# Refining a minibinder against a SnoaL-like domain-containing protein

The target, a SnoaL-like domain-containing protein from Burkholderiaceae: MTLDEFTALHEISQTKYRYLRAVDTQDWELLRSCFTDDASVWYNQGKFTAEGPDNIIARLKAWFLPVVYSSHIALQPEIELTGPDTAKGTWRLQDIVHFKGPVPDPVRNLTGGEEITGAGYYYDDYRCVNGQWKIARTGYVRLFEQIARRAGRGDVEVKGVDERGVIKAA

The starting design, a 64-residue minibinder: SKAELLRLLALIVNAADDGDKEAFKKALAEFKKALDEDEDDDDDSKFFKSAYRAAEHYEEENFN

Predicted complex (target, then binder):
């Protein structure tokens, strides 16, 4: 493995980390910068698909409207350089998301107060564009998920948000 | 159409980002009308129906 190939693997990982941070901080300009102009997604076994960054962002923004907090963690990458400007990656996925209101989810009946946890795998295609590695296609499958219905449970305290479930600046 | 629903959804969420109450309410009303005309029962239609409910809740919490 050459130094250039090792550097590419590092830069691909950095792009994935920025993508995850962008999602969890709802930084939509940062998220858009992680995608190629023709990027596509196929989340949740293909139940959520979108073509093009503008469409991807609009759907994610809508899904995240009621989100109080989220943490999406990708680990243990297996990245293959498939050409001088192309790569594939497989990542272990672990996540948690909490909602304060209805979620635009066509499969689950999510009304607010739920917390979803789960694990699975991301399957990504990457492309180098003007010296920057970007996500050309990303999607995931879930191995399992758990839905905790936290509404009416007085024994759970959440820190880092206000009492209405809104994240506050320090 | 699904393309029109997606365009209107983008207007809604961008208005939310901008804190633009009037643009939000206008786009939401147009989205509801387009959604009522959508007779499909596929995954996209279910997503858009759910997105309408989420946007309504957002309006109540932030603009009413």
């Amino acid at each position: 493995m050459t130094l250039d190939e090792f550097t590419a693997l590092h830069e691909i990982s950095q792009t994935k980390y920025r993508y995850l941070r962008a999602v969890d901080t709802q930084d939509w300009e940062l998220l858009r910068s992680c995608f190629t102009d023709d990027a596509s997604v196929w989340y949740n076994q293909g139940k959520f698909t979108a073509e093009g960054p503008d469409n991807i962002i609009a759907r994610l923004k809508a899904w995240f409207l009621p989100v109080v907090y989220s943490s999406h963690i990708a680990l243990q990458p297996e990245i293959e350089l498939t050409g001088p400007d192309t790569a594939k990656g497989t990542w272990r996925l672990q996540d948690i998301v909490h909602f304060k209101g209805p979620v635009p989810d066509p499969v689950r009946n999510l009304t607010g107060g739920e917390e979803i946890t789960g694990a699975g795998y991301y399957y990504d295609d990457y492309r180098c564009v003007n010296g920057q590695w970007k996500i050309a296609r990303t999607g995931y499958v879930r191995l399992f998920e758990q839905i905790a219905r936290r509404a009416g449970r007085g024994d759970v305290e959440v820190k880092g948000v206000d009492e209405r479930g809104v994240i506050k600046a320090a | 159409s699904k393309a029109e629903l997606l365009r209107l959804l983008a207007l809604i969420v961008n208005a939310a980002d901008d804190g633009d109450k009037e643009a939000f309410k206008k786009a939401l009303a147009e989205f509801k009308k387009a959604l009522d005309e959508d007779e499909d029962d596929d995954d996209d239609s279910k997503f858009f129906k759910s997105a309408y409910r989420a946007a309504e809740h957002y309006e109540e919490e932030n603009f009413n």

The site on the target had a helical part, including N55, R59, K61, A62 and L65, along with F48 on a strand and a proline-rich loop containing G101, P102, P104 and P106. The binder's helix 1 lay against the helical part, while its helix 3 touched all three regions.

All structures and outcomes here were computed rather than measured, with each effect judged by comparing predicted interfaces. Every variant was made from the best design so far, called the reference, and compared with it. Changes always refer to binder residues.

## 1. A51E

With A51E, the design likely ranked far below the reference as a binder. A51, on helix 3, had rested against the target's P104, and with glutamate the binder could not be placed reliably. A long, charged side chain probably fitted poorly where a methyl group had met the nonpolar proline ring.

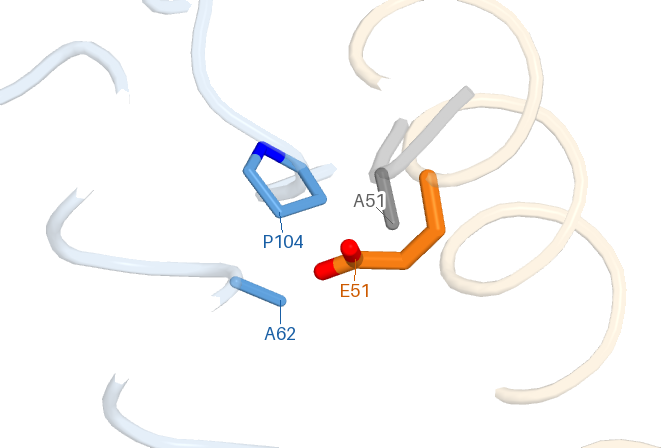
A51E beside target A62 and P104, with the old side chain in gray, the new one in orange and target residues in blue. In every panel, a dashed line is a polar contact in that particular model; some don't hold up in repeat predictions, and the text doesn't count them.

## 2. Y58L

Relative to the reference, Y58L was predicted to disfavor complex formation. Y58, late in helix 3, had leaned on the target's L65, whereas the leucine variant had no dependable binding geometry. Hydrophobic character alone apparently could not replace the tyrosine.

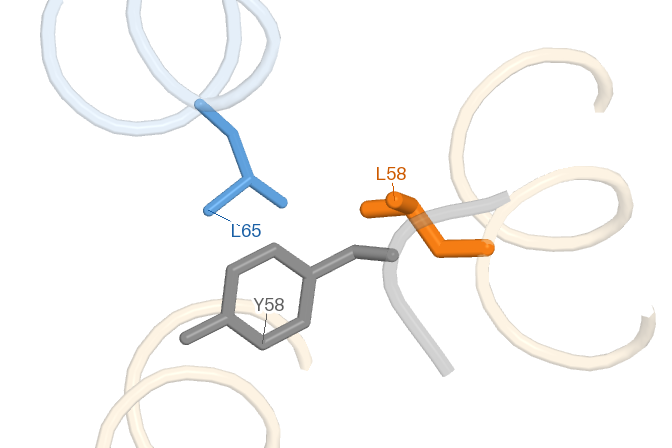
Y58L with target L65.

## 3. Y58E

The predicted verdict on Y58E was a setback. Glutamate still touched the target's L65, but offered that nonpolar side chain a charged group in place of a broad ring. Together with the leucine result, this suggested that tyrosine's size or flat shape mattered.

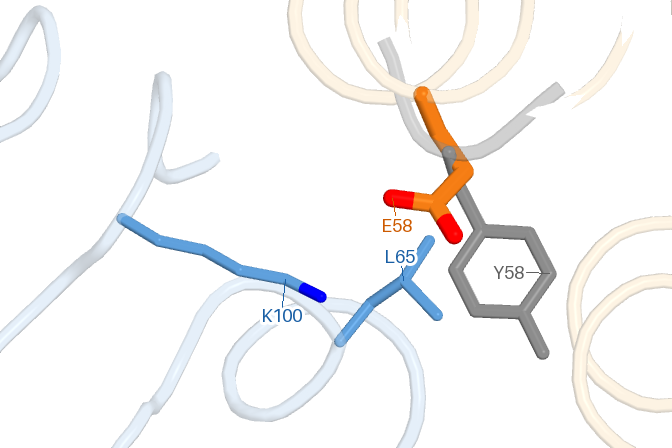
Y58E with target L65 and K100.

## 4. F47K

F47K likely put the binder far below the reference. F47, on helix 3, had nestled among the target's F48, R59 and P104, joining strand, helix and loop. The lysine variant gave no trustworthy pose, plausibly because it removed that aromatic packing and brought a positive charge toward R59.

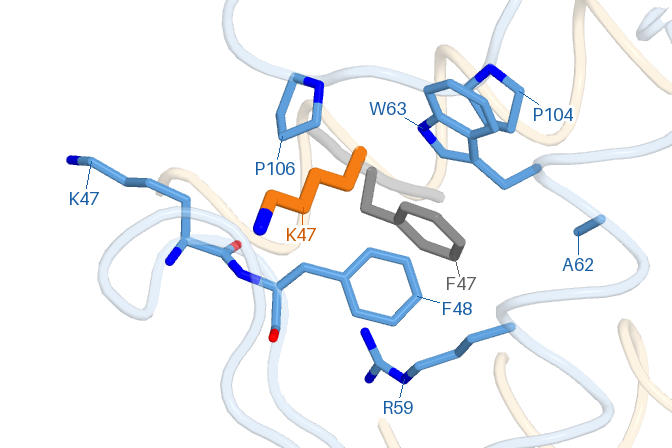
F47K laid onto the reference pose, among target residues including F48, R59 and P104.

## 5. L6F and A54P

Together, L6F and A54P were predicted to strongly disfavor complex formation. L6, on helix 1, had contacted the target's N55, while A54, on helix 3, only grazed its P102 and P104. The variant's placement was uncertain. Proline may have disrupted helix 3, or phenylalanine may have crowded N55, but the two effects were not separated.

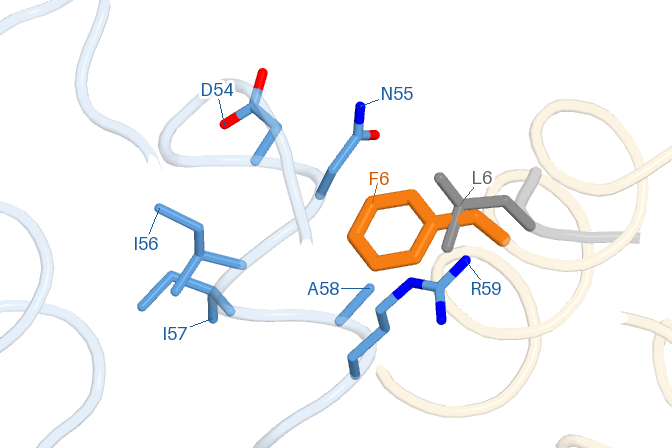
L6F laid onto the reference pose, near target N55, A58 and R59.

## 6. K46R and F47L

K46R with F47L amounted to a large predicted setback. K46, on helix 3, had lain against the target's P106, and F47 against its F48, R59 and P104. No reliable arrangement emerged for the pair. Since arginine preserved the charge at 46, losing the ring at 47 was a reasonable suspect, though an unproven one.

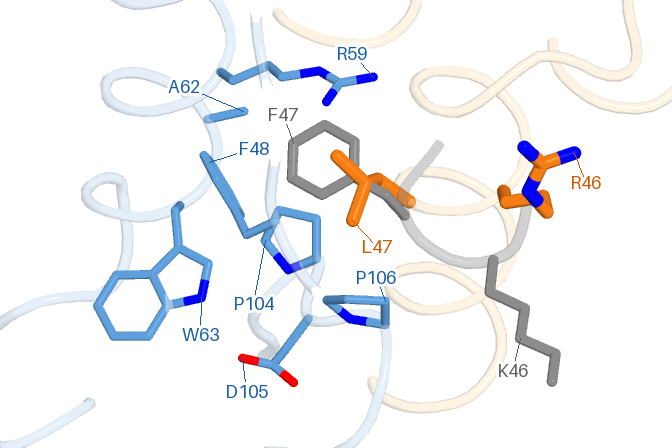
K46R and F47L near target F48, R59, P104 and P106.

## 7. D17S

Carrying D17S, the binder likely ranked below the reference. D17, on helix 1, had formed a salt bridge with the target's K61, whereas the short, neutral serine merely brushed its R164. The binder's L6 gained a contact with target A58, apparently too little to make up for the lost charge pair.

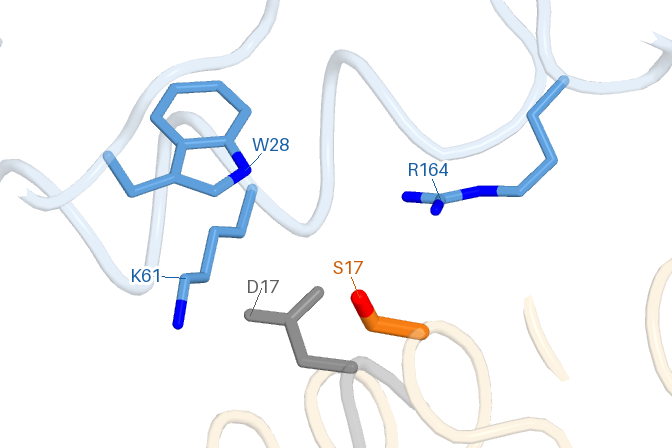
D17S with target W28, K61 and R164.

## 8. H57W

Compared with the reference, H57W was predicted to strongly favor complex formation. H57, on helix 3, had covered the target's G101 and P102. Tryptophan kept those contacts and also reached P66 and K100, so its larger ring system probably buried more of the target's loop surface. This variant became the reference.

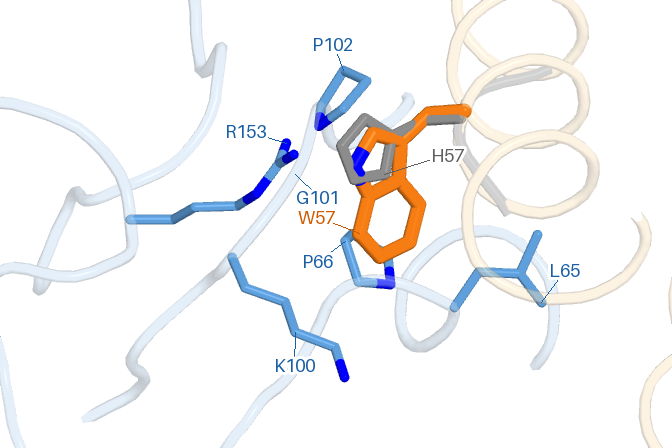
H57W near target P66, K100, G101 and P102.

## 9. D44E and S50G

The computed result for D44E with S50G was an improvement. On helix 3, the longer E44 preserved the salt bridge to the target's R59, while glycine gave up most of serine's contact with its P104. Elsewhere, the binder's L6 reached R59, and its D43 formed a salt bridge with target K47.

A small shift in the binder's seating may explain the gain, but neither change could be credited alone. Both were carried forward with H57W.

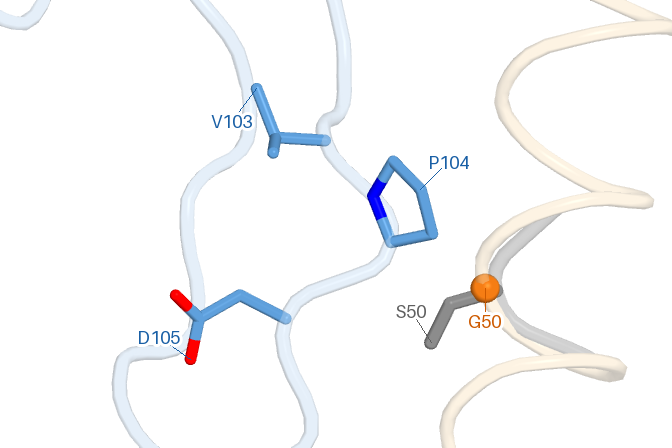
S50G with target V103, P104 and D105.

## 10. D17R

With D17R, the design likely fell far below the reference as a binder. Aspartate had both touched the target's K61 and paired with its charge. Arginine instead put a positive group near that lysine, presumably turning attraction into repulsion, which would explain why it cost more than serine had.

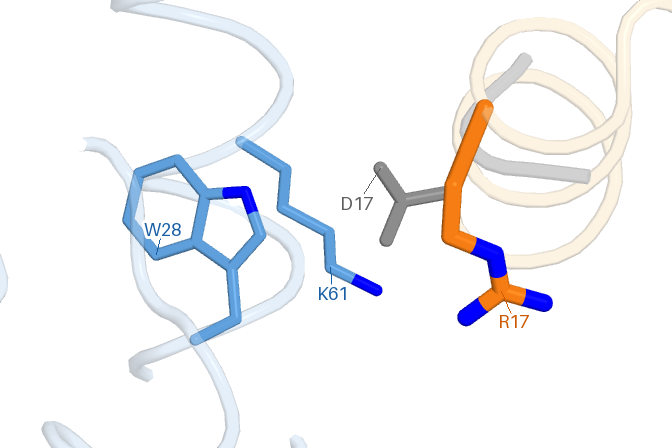
D17R with target W28 and K61.

## 11. A55Y

A55Y was expected to make complex formation much less favorable. A55, on helix 3, had scarcely reached the target's L65, while tyrosine pressed against both A62 and L65. However, the binder's V13 lost its contact with A62, and its N14 lost a hydrogen bond to target K61. The bulky ring seemed to gain its contacts by displacing helix 1.

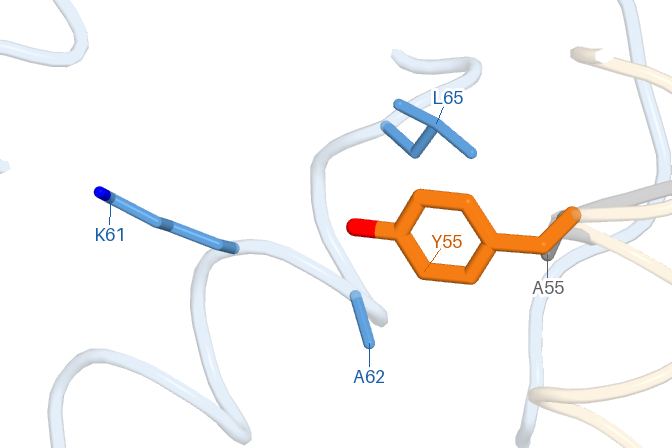
A55Y with target K61, A62 and L65.

## 12. L6D

L6D came out as a predicted improvement. Leucine had sat against the target's polar N55 and positively charged R59. Aspartate kept the N55 contact and formed a salt bridge with R59, and the binder's L9 and E44 gained packing against that arginine too. An acid probably matched this patch better than a hydrocarbon side chain, and L6D joined the reference.

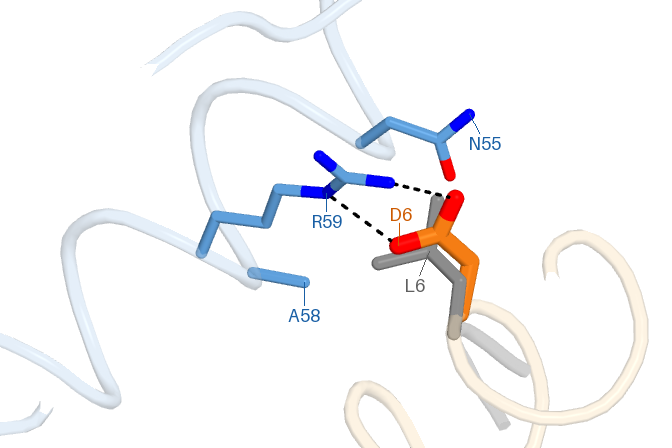
L6D with target N55, A58 and R59.

## 13. L9Q

L9Q likely placed the binder below the reference. L9, on helix 1, had spanned the target's R59 and A62, but glutamine retained only A62. The binder's D6, V13 and D43 also lost packing against target N55, A58 and P106, respectively. The nonpolar leucine may therefore have helped seat the wider interface.

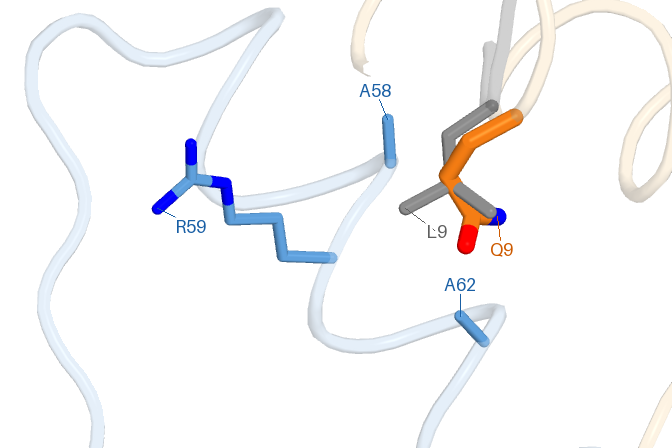
L9Q with target A58, R59 and A62.

## 14. F47Y and R53E

Relative to the reference, F47Y with R53E seemed to leave modelled complex formation about the same. Tyrosine retained the ring's contacts with the target's F48, R59 and P104, and added a hydrogen bond to the R59 backbone. Position 53, on helix 3, only skimmed target P102 with either side chain. The contacts did not explain why the added bond brought no net gain, and neither change was kept.

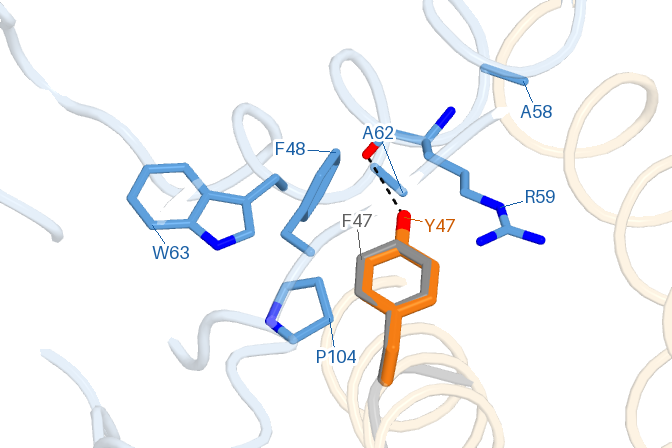
F47Y near target F48, R59 and P104.

## 15. D17L and F47A

For D17L with F47A, the prediction was a setback. Leucine lay against the target's K61 but could not form the salt bridge. Alanine lost the ring's packing and made only glancing contact with target P104 and P106. Either loss could have contributed, and the contacts left unclear why the drop was milder than for the earlier pair containing F47L.

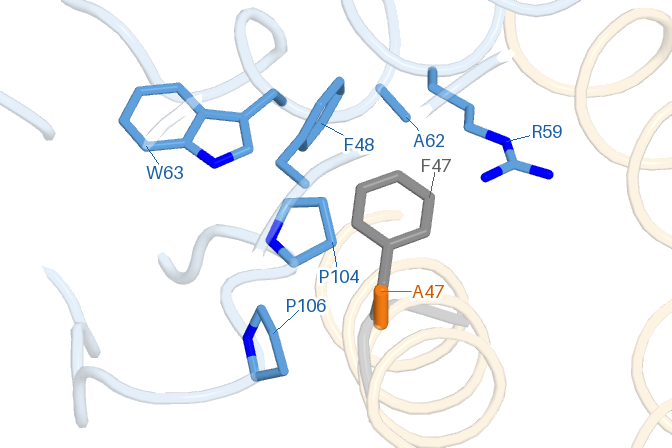
F47A near target F48, R59, P104 and P106.

## 16. V13E and D17E

With V13E and D17E, the binder likely ranked far beneath the reference. V13, on helix 1, had fitted against the target's A58, K61 and A62. Glutamate kept the first two contacts but exchanged packing on A62 for a hydrogen bond to its backbone, while E17 maintained the K61 salt bridge.

The binder's L9 also lost contact with target R59, and its N14 lost the hydrogen bond to K61. Putting a longer, charged side chain into valine's place may have unsettled the helix.

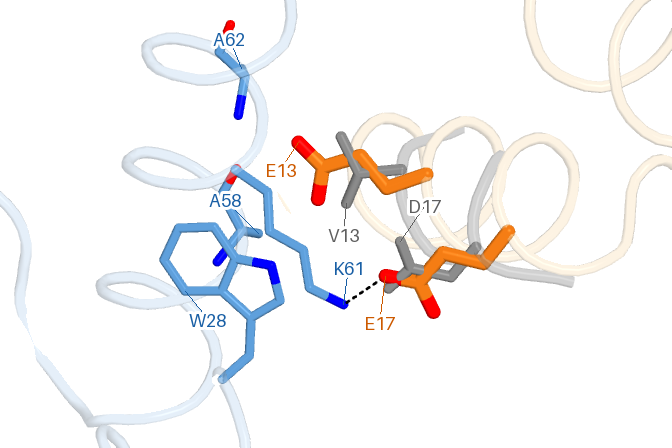
V13E and D17E with target W28, A58, K61 and A62.

## 17. E44R

Against the reference, E44R was predicted to hinder complex formation. Arginine still touched the target's R59, but replaced a salt bridge with two positive charges close together. It found a new salt bridge with the target's E51, while the binder's D43 lost contact with target P106. The new pairing apparently did not offset these costs.

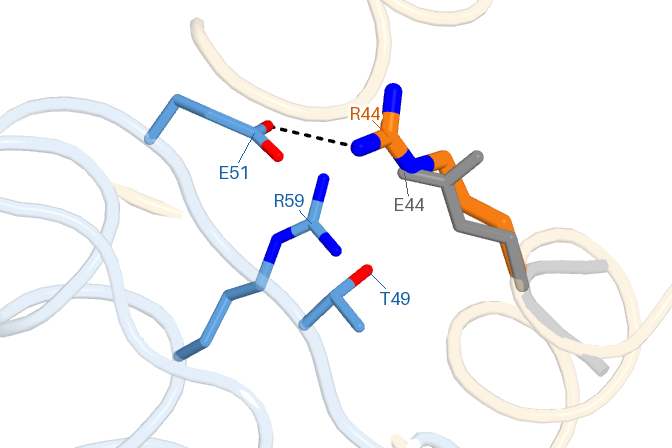
E44R with target T49, E51 and R59.

## 18. K46L

K46L was computed to be a neutral change. Leucine rested on the target's P106 as lysine had, and the binder's D43 gained packing against target K47. The proline contact probably relied on side-chain carbons, with little need for a charge. The reference kept K46.

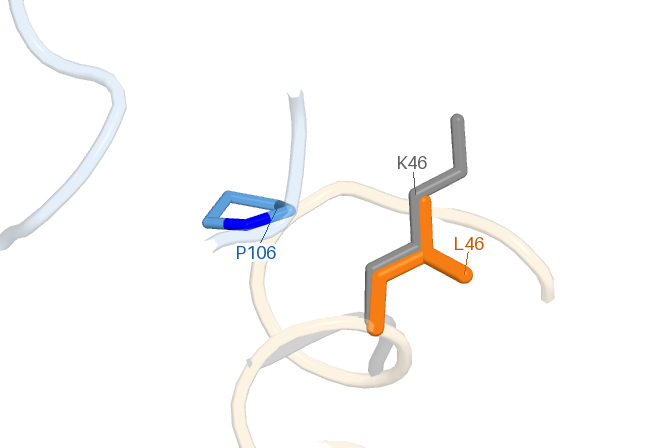
K46L with target P106.

## 19. D17E

With D17E alone, the design likely ranked alongside the reference as a binder. Both acids formed a salt bridge with the target's K61, suggesting that charge mattered more than length. This also pointed to V13E as the main liability in variant 16. The reference kept D17.

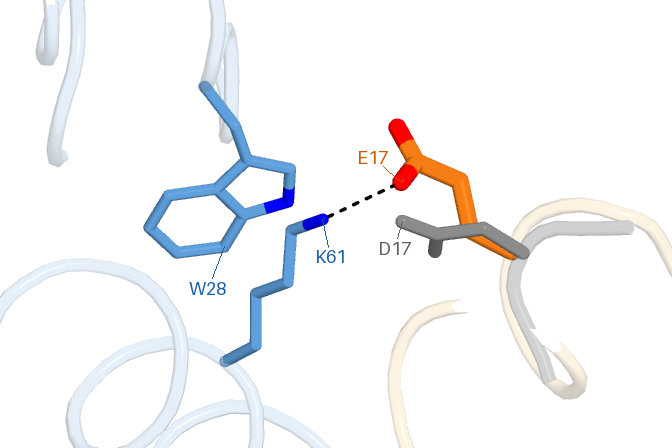
D17E with target W28 and K61.

## The final design and what the target wants

The best design carried L6D, D44E, S50G and H57W. It was predicted to be a far better binder than the starting design, and its interface was modelled with confidence.

Its sequence: SKAELDRLLALIVNAADDGDKEAFKKALAEFKKALDEDEDDDDESKFFKGAYRAAEWYEEENFN

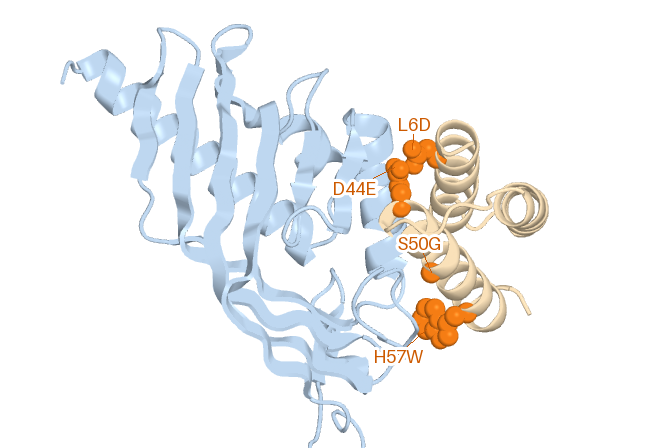
The final complex, with the target in pale blue, the binder in pale orange and side chains that differ from the start as orange spheres.

The predictions favored acidic binder residues facing the target's positive charges: D6 and E44 at R59, and either aspartate or glutamate at position 17 for K61. The binder's N14 also hydrogen-bonded to K61, and its D43 paired with target K47, although neither binder position was varied.

Around these charges, the predictions favored nonpolar side chains of suitable size. On helix 1, L9 and V13 covered the target's surface around A62. Helix 3 did best with an aromatic ring at 47 among target F48, R59 and P104, tryptophan at 57 across the P66 and K100–P102 loops, and tyrosine at 58 against L65. Binder position 46 accepted lysine or leucine.

The predictions argued against positive charge at binder positions 17, 44 and 47, polar replacements at 9 and 13, and large side chains in place of the alanines at 51 and 55. New contacts were best gained while the existing packing and charge pairs stayed intact.